# Nanobody recognition of phosphoesterase HXTX

The target is phosphoesterase HXTX from Haloferacales, possibly one domain of the full protein.

Target sequence: MRNTTLFFRSPESVSVYSLNVPVPGGVRRLASELHPRLTAFDTVRDRHTLVAKRLGDDSLDRHRERLRLPLRDVSPFEARVTEIDFFERPTKGSAPVVYLVVESPGLFALHDRLCEEFGSIDGLEGDDYVPHVTLARGGTLEDAEALAALDIDPVTWTVSTLDLWNGKFRESAATLRLR

The binder is a 126-residue nanobody with three recognition loops, CDR1 to CDR3.

Starting sequence: QVQLVESGGGLVQAGDSLRLSCAASGRTYSAYIIGWFRQALGKEREFVAVINWMRGLTYYTDSVKGRFTISRDNAKNTVYLQMNSLKPEDTAVYYCARGEPNLWSNADDPENYEYWGQGTQVTVSS

Computed backbone of the complex, before any changes:
């Protein structure tokens, strides 16, 4: 009973998926260096994600098939972490949300293309989309402002793969290479 | 602390052009929206135009679409409102404001903006 119900997921089973940009070692090291300053917040991330598009509920195989055409002509693109900021009024979850700002025209273009195929979530996607790497959430505005005032060295990288991320199990179910 | 300073207002004749500037100081970042609002004497503040800094997306109220253009200059951390074919009904104090980028779909609501400039008067005579 327990193994069949809790641990087995077939490609046809429904789960919540997103398409994520892999967070490179340079960004993870930056987040690790900031960690001592994040301990004042209610929740501190130790697994960092960069969501390109939320895909919703479907099977892994259906998502892989639907991604073929939108991704066919997408070439590797640059992304850059430039500064720390925060959302005072996040669309969901506890506030404030302290994050690393991501600059990437290519990521915006990818996101818009995927919204044409998968639709967009009001307040999170489409024209509301803000690419970011969450560091921590919940706490005081004073602590968030102190983090945002820190200068960081920018980290630049090339996005050449994407992860098809299973939100229920918090793991990559597939890696997709850009051409 | 973010501070916004508008400039470029003045008295002009109908049909003329003006360019307003909104210069930001203090902590600035590439992930915000800048909106222009205006308030005519005896009226409530109304939305004019908005730009998403990082994406470059723009949106305009219907009465100014085709006549006004919002733009940015990354090097100067400045947003411009180019106002062409001005009409007497464009007379107002113009304010710039800065808000969070995740509120784009409600960018016409002044309550979604945290930082405001002092305003600059635009007067269009017939």
């Amino acid at each position: 009973m327990r193994n069949t119900t809790l641990f087995f997921r077939s490609p046809e089973s429904v789960s919540v998926y997103s398409l994520n940009v892999p967070v490179p070692g340079g960004v993870r090291r930056l987040a690790s260096e900031l960690h001592p300053r994040l301990t004042a917040f209610d929740t501190v991330r130790d697994r960092h994600t960069l969501v390109a598009k939320r895909l919703g509920d479907d099977s892994l195989d259906r998502h892989r098939e639907r991604l073929r055409l939108p991704l066919r002509d997408v070439s590797p693109f640059e992304a850059r972490v430039t500064e720390i900021d925060f959302f005072e009024r996040p669309t969901k979850g506890s506030a404030p949300v302290v994050y690393l700002v991501v600059e990437s025209p290519g990521l915006f273009a990818l996101h818009d293309r995927l919204c044409e195929e998968f639709g967009s979530i009001d307040g999170l996607e489409g024209d509301d989309y803000v690419p970011h790497v969450t560091l921590a959430r919940g706490g005081t505005l004073e602590d968030a402002e102190a983090l945002a005032a820190l200068d960081i060295d920018p980290v630049t990288w090339t996005v050449s793969t994407l992860d098809l991320w299973n939100g229920k199990f918090r793991e990559s179910a597939a890696t997709l290479r850009l051409r | 602390q973010v501070q916004l300073v508008e400039s470029g207002g003045g008295l002009v004749q109908a049909g003329d052009s003006l360019r307003l500037s909104c210069a930001a100081s203090g902590r600035t970042y590439s992930a915000y929206i800048i909106g222009w609002f205006r308030q005519a004497l005896g009226k409530e503040r109304e939305f004019v135009a908005v730009i998403n800094w990082m994406r470059g997306l723009t949106y305009y109220t219907d009465s100014v679409k085709g006549r006004f253009t919002i733009s940015r200059d990354n090097a100067k951390n400045t947003v411009y409102l180019q106002m062409n074919s001005l009409k007497p009904e464009d007379t107002a104090v113009y304010y710039c404001a800065r808000g969070e980028p995740n509120l784009w779909s409600n960018a016409d609501d002044p309550e979604n903006y945290e930082y405001w400039g002092q305003g600059t008067q635009v007067t269009v005579s017939s």

The target site spans strand residues 83–87 and 99–102, loops at 88–89 and 123–130, and neighboring helices, mixing acidic and hydrophobic side chains. Numbering is sequential along each chain and follows no antibody scheme.

All structures and binding effects here are computed, not measured. Each design makes substitutions in the incumbent, the best binder so far. The first incumbent is the starting nanobody, whose position on the target is uncertain.

## 1. CDR1 positions 31 and 32

Against the incumbent, A31→T with Y32→F likely wins on binding. A defined complex emerges, with T31 hydrogen-bonding to target D85 and resting against target V101, while F32 only grazes D85. Threonine's hydroxyl and methyl plausibly suit this mixed surface, although neither substitution is tested alone. Both carry forward.

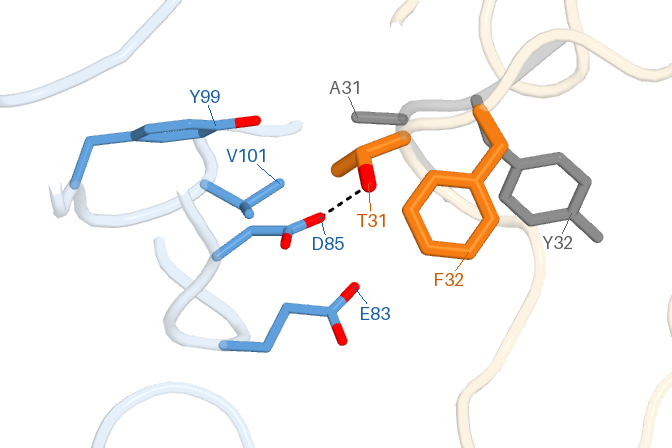
A31→T and Y32→F near target D85, Y99 and V101, with old side chains gray, new ones orange and target residues blue. These views use one predicted model apiece and draw its polar contacts as dashes; a bond that most other predictions lack is treated as absent in the text.

## 2. CDR2 position 55

The predicted effect of R55→H on binding is strongly detrimental. Arginine lies against target F108, forms salt bridges with target D112 and D127, and hydrogen-bonds to the target's G126 backbone. Histidine, shorter and mostly uncharged, probably cannot span these partners, and the complex becomes uncertain. R55 stays.

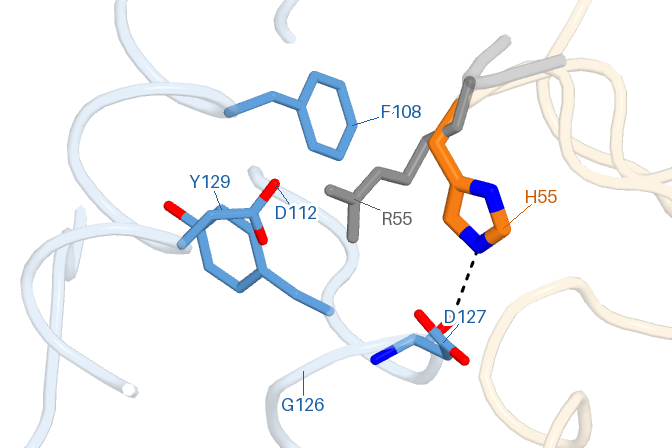
R55→H with target F108, D112, G126 and D127.

## 3. CDR3 positions 100 and 102

E100→P with N102→Q makes for a worse predicted binder. Both original residues touch target F87 and hydrogen-bond to the target backbone, E100 at E88 and R89, and N102 at R89. The variant has no reliable placement and is dropped. Proline lacks an amide hydrogen and constrains the loop, a possible but unisolated cause.

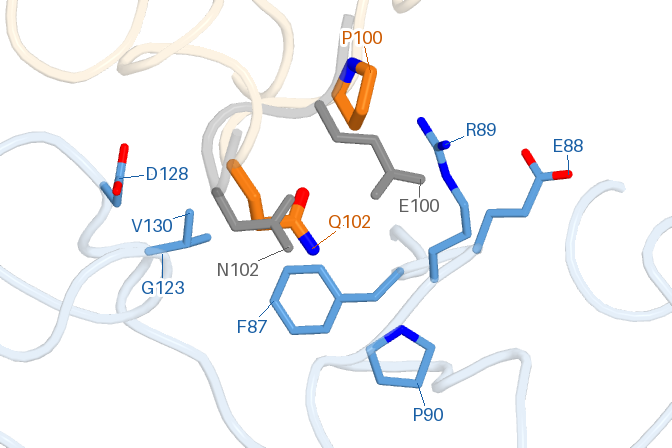
E100→P and N102→Q with target F87, E88 and R89.

## 4. CDR3 positions 113 and 114

The Y113→I, E114→Y mutant should bind about as well as the incumbent. Position 113 loses a faint contact with target R89. Y114 replaces a salt bridge to R89 with a hydrogen bond and packing, and removes a negative charge near target E88. These changes, with small shifts elsewhere, may cancel. Neither substitution is kept.

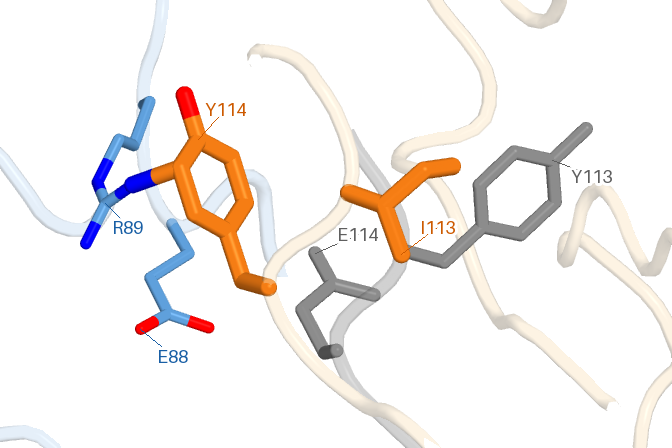
Y113→I and E114→Y beside target E88 and R89.

## 5. CDR3 positions 111 and 115

For E111→I with Y115→M, the prediction is essentially no change in affinity. A backbone hydrogen bond from position 111 to target R89 fades to a light touch, and position 115 loses marginal contact with target E145. Both side chains appear peripheral here. The incumbent stands.

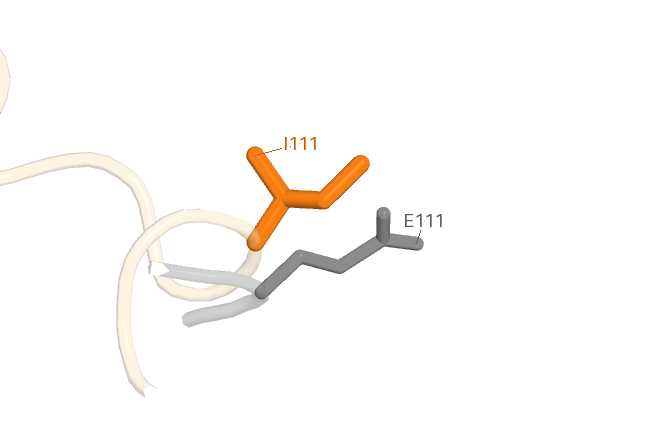
E111→I, with no target residue close enough to draw.

## 6. CDR3 position 112

Against the incumbent, N112→E likely loses on binding. N112 hydrogen-bonds to target R89 through its own backbone, whereas the variant cannot be placed with confidence. The contacts do not explain the loss, though extra negative charge may suit this acidic site poorly. N112 stays.

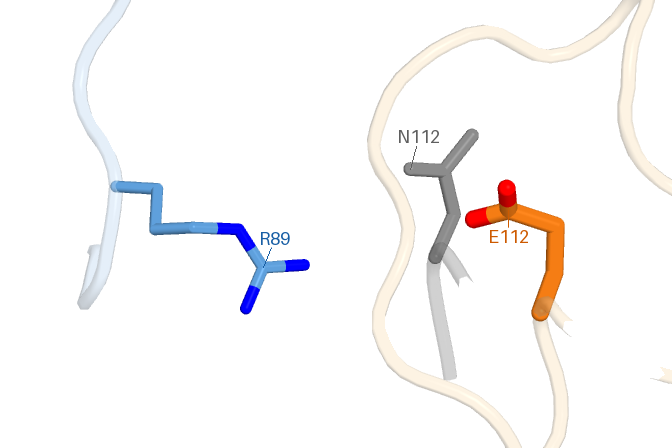
N112→E beside target R89.

## 7. CDR3 positions 102 and 104

The computed effect of N102→D with W104→A is strongly detrimental, and the pair is dropped. N102 contacts target F87 and the R89 backbone, while W104 covers target D127 and D128 and bonds to D128 through its backbone. No dependable complex remains. Losing an amide donor, adding charge and removing a large ring could each contribute.

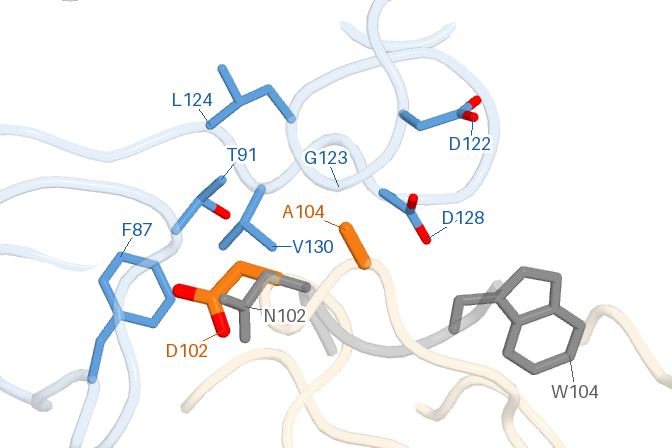
N102→D and W104→A laid onto the earlier design's pose, near target F87, G123, D128 and V130.

## 8. CDR1 position 30 and CDR3 position 98

S30→G with R98→K is expected to make a worse binder. S30 hydrogen-bonds to target E83, and R98 merely brushes target D85. Glycine removes the hydroxyl and loosens the loop, which may explain the variant's uncertain placement, though lysine could share responsibility. Neither is kept.

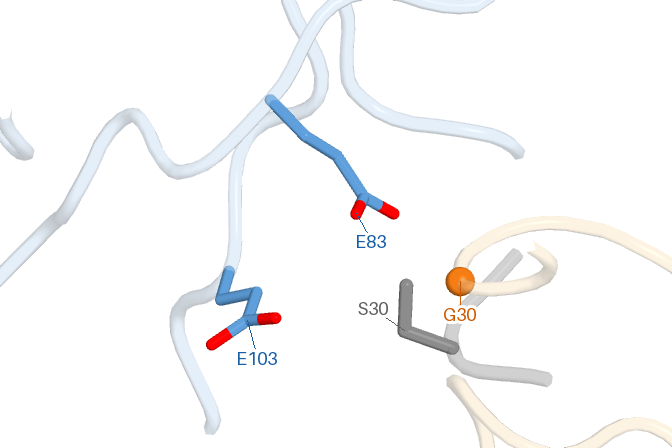
S30→G with target E83 and E103.

## 9. CDR1 position 27

The R27→K mutant should bind much as the incumbent does. Arginine skims target D85 and A148, whereas lysine lies along target A148 and A149 and hydrogen-bonds to the target backbone at A148 and L150. These added contacts bring no clear predicted benefit, so R27 stays.

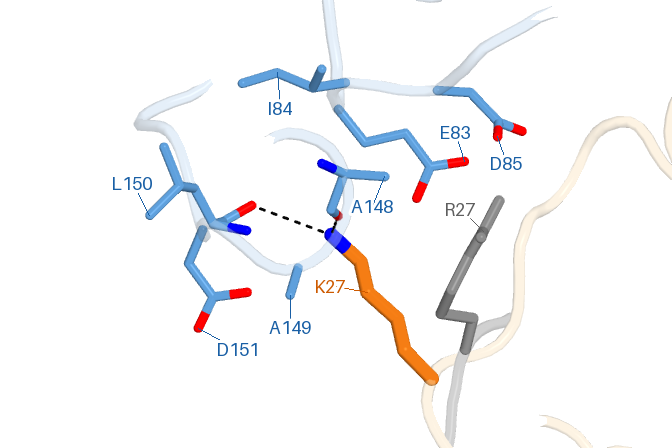
R27→K with target D85, A148, A149 and L150.

## 10. CDR1 positions 27 and 30

For R27→Y with S30→T, the predicted outcome is a loss of affinity. R27's light contacts and S30's bond to target E83 give way to an ill-defined complex. Tyrosine removes a positive charge near target D85, and threonine's branch may crowd position 30, but their effects cannot be separated. The incumbent stands.

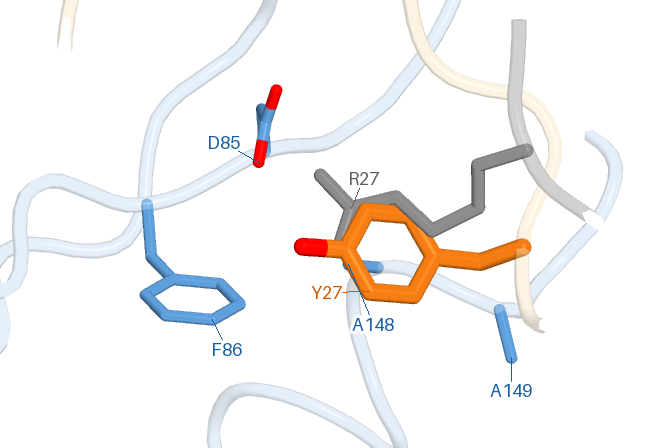
R27→Y with target D85, F86, A148 and A149.

## 11. CDR1 position 29

Against the incumbent, Y29→T likely wins on binding. Tyrosine has no lasting target contact, while threonine nestles against target E83 and D85 and hydrogen-bonds to D85. The smaller residue seems to let the whole loop settle: binder R27 meets target F86, the S30 backbone bonds to target E83, and T31 bonds to target Y99. Although binder R55 loses its salt bridge to target D127, T29 carries forward.

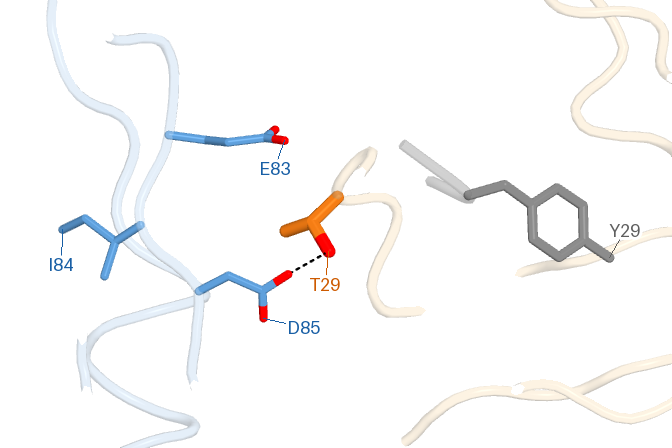
Y29→T, with the old binder laid onto the new pose, beside target E83, I84 and D85.

## 12. CDR2 position 55 and CDR3 position 102

The modelled effect of R55→Y with N102→Y is strongly detrimental. R55's contacts with target F108, D112 and G126, and N102's with target F87 and R89, give way to an unresolved placement. As with histidine, losing arginine's charge and reach may suffice, so the cost of Y102 is unknown. Both are dropped.

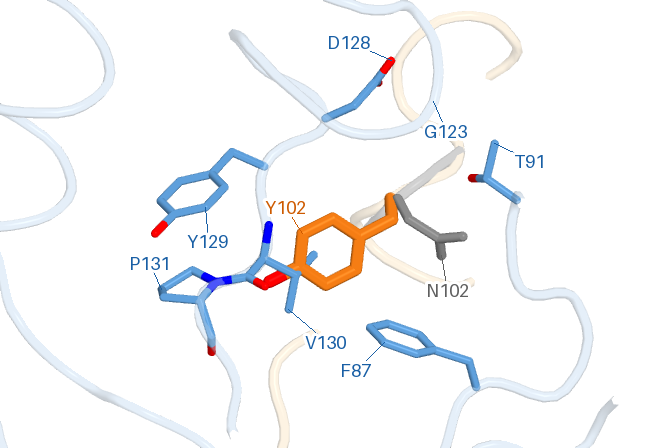
N102→Y laid onto the earlier design's pose, near target F87, D128, Y129 and V130.

## 13. CDR3 positions 102 and 104

N102→Q with W104→F makes for a much better predicted binder, and both carry forward. Q102 preserves the contacts with target F87 and the R89 backbone. F104 still lies against target D127 and keeps its backbone bond to target D128, but no longer covers that residue. A longer amide and smaller ring may fit better, though the contacts scarcely explain so large a gain. Glutamine's success here points toward proline as the problem in design 3.

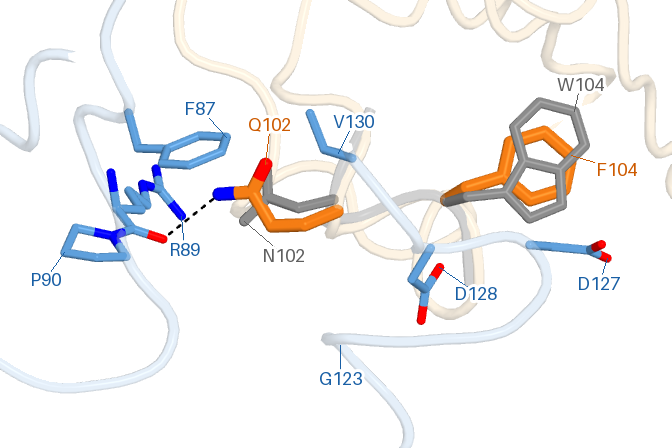
N102→Q and W104→F with target F87, R89, D127 and D128.

## 14. CDR2 position 57 and CDR3 position 113

The L57→F, Y113→K mutant should bind far less avidly than the incumbent. L57 rests against target D127, and Y113 grazes target R89. The variant has no trustworthy placement, perhaps because phenylalanine crowds D127 or lysine repels R89. Neither is kept.

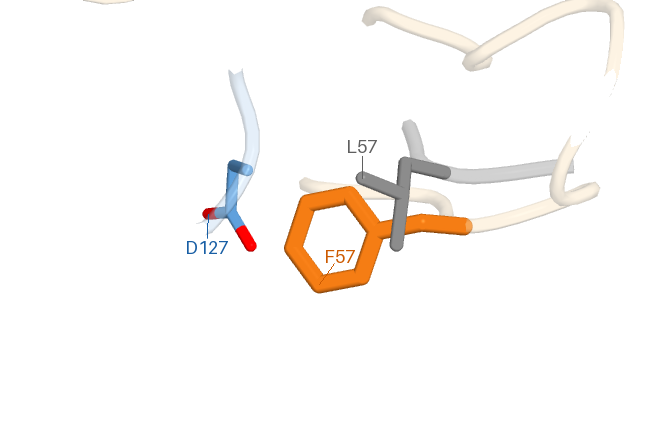
L57→F beside target D127.

## 15. CDR2 position 55 and CDR3 position 100

For R55→G with E100→D, the prediction is a large loss of affinity. Glycine gives up all of arginine's target contacts. D100 retains the packing and backbone bonds along target F87–R89 and eases the charge opposition with target E88. Elsewhere, a few contacts appear, but binder R27 loses a salt bridge to target D85 and Q102 its bond to target R89. Given design 2, losing R55 is the likelier cause. The incumbent stands.

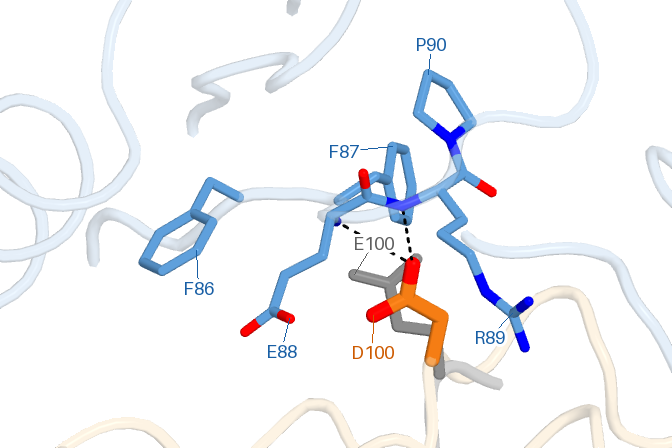
E100→D with target F87, E88 and R89.

## 16. CDR3 positions 103 and 114

Against the incumbent, L103→F with E114→D likely wins on binding. Leucine hardly reaches target D128, whereas phenylalanine lies against target R89, possibly a cation–π pairing. D114 keeps the salt bridge to R89 despite nearing the like charge of target E88, and the binder's N112 backbone regains a bond to R89. The gain may come from enclosing this arginine more fully. Both carry forward, with credit undivided.

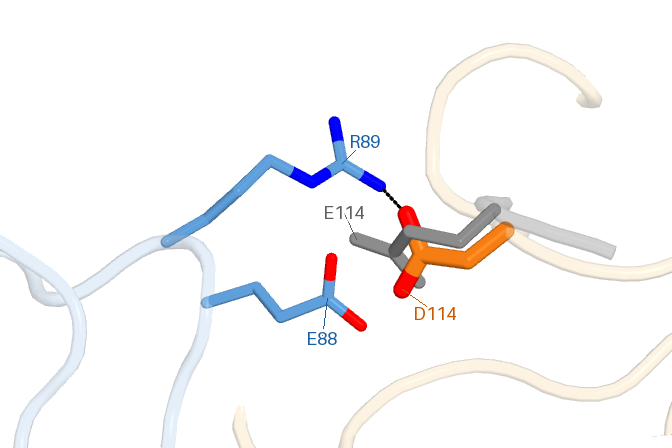
E114→D beside target E88 and R89.

## 17. CDR1 positions 27 and 29

The predicted effect of R27→I with T29→I is strongly detrimental. R27 pairs with target D85 and touches target F86, while T29 hydrogen-bonds to D85. Neither isoleucine holds a contact, presumably because hydrocarbon cannot satisfy a carboxylate. Binder S30, D114 and Y115 also lose bonds, to target E83, R89 and E88 respectively. The pair is dropped.

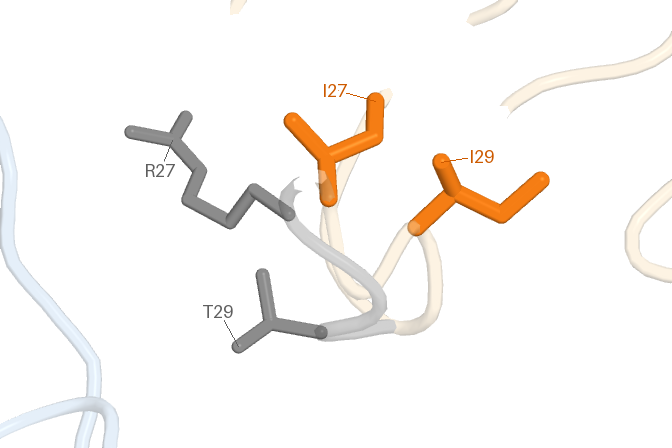
R27→I and T29→I, with the old binder laid onto the new pose and no target residue close enough to draw.

## 18. CDR3 position 105

S105→D is expected to make a worse binder. Serine hydrogen-bonds to target D128 through both backbone and side chain. Aspartate keeps the backbone bond but replaces the hydroxyl with a negative charge beside target D127 and D128, probably exchanging attraction for repulsion. S105 stays.

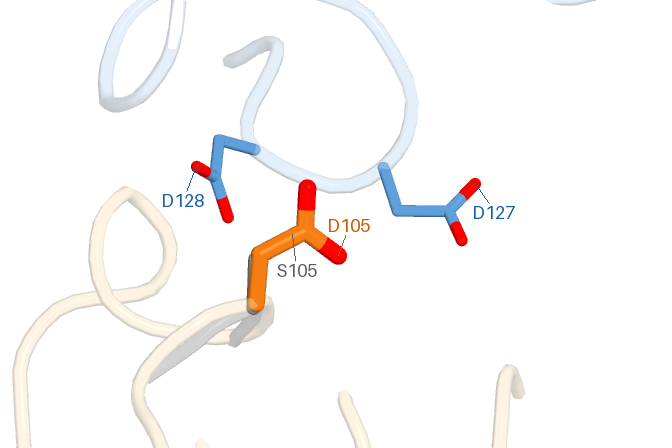
S105→D beside target D127 and D128.

## What the target favors

Design 16 is the best overall, with a confidently modelled interface and far better predicted binding than the start. It carries Y29→T, A31→T, Y32→F, N102→Q, L103→F, W104→F and E114→D.

Final sequence: QVQLVESGGGLVQAGDSLRLSCAASGRTTSTFIIGWFRQALGKEREFVAVINWMRGLTYYTDSVKGRFTISRDNAKNTVYLQMNSLKPEDTAVYYCARGEPQFFSNADDPENYDYWGQGTQVTVSS

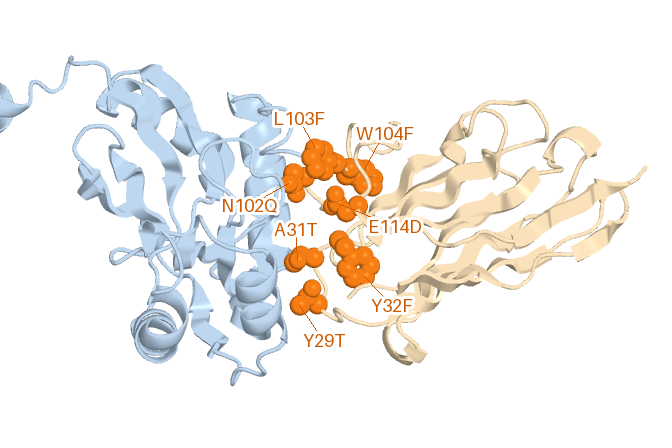
The final complex, with the target pale blue, the binder pale orange and side chains that differ from the start as orange spheres.

In CDR1, the predictions favor small hydroxyl residues at 29, 30 and 31, facing target E83, D85 and Y99. Position 27 suits a positive side chain, with lysine tolerated where tested. In CDR2, they favor arginine at 55, reaching across target F108 to D112, flanked by M54 against target V101 and F108 and L57 against target D127.

In CDR3, they favor glutamate at 100 and glutamine at 102, bonding to the target backbone around R89, which is also met by binder F103 and D114. Phenylalanine at 104 and serine at 105 suit target D127 and D128. Binder positions 111 and 113–115 tolerate some variation.

The clearest changes to avoid are replacing R55 and adding negative charge at 105 or 112. Paired substitutions also caution against isoleucine at 27 and 29, proline at 100, alanine at 104 and phenylalanine at 57, though their individual costs remain unknown.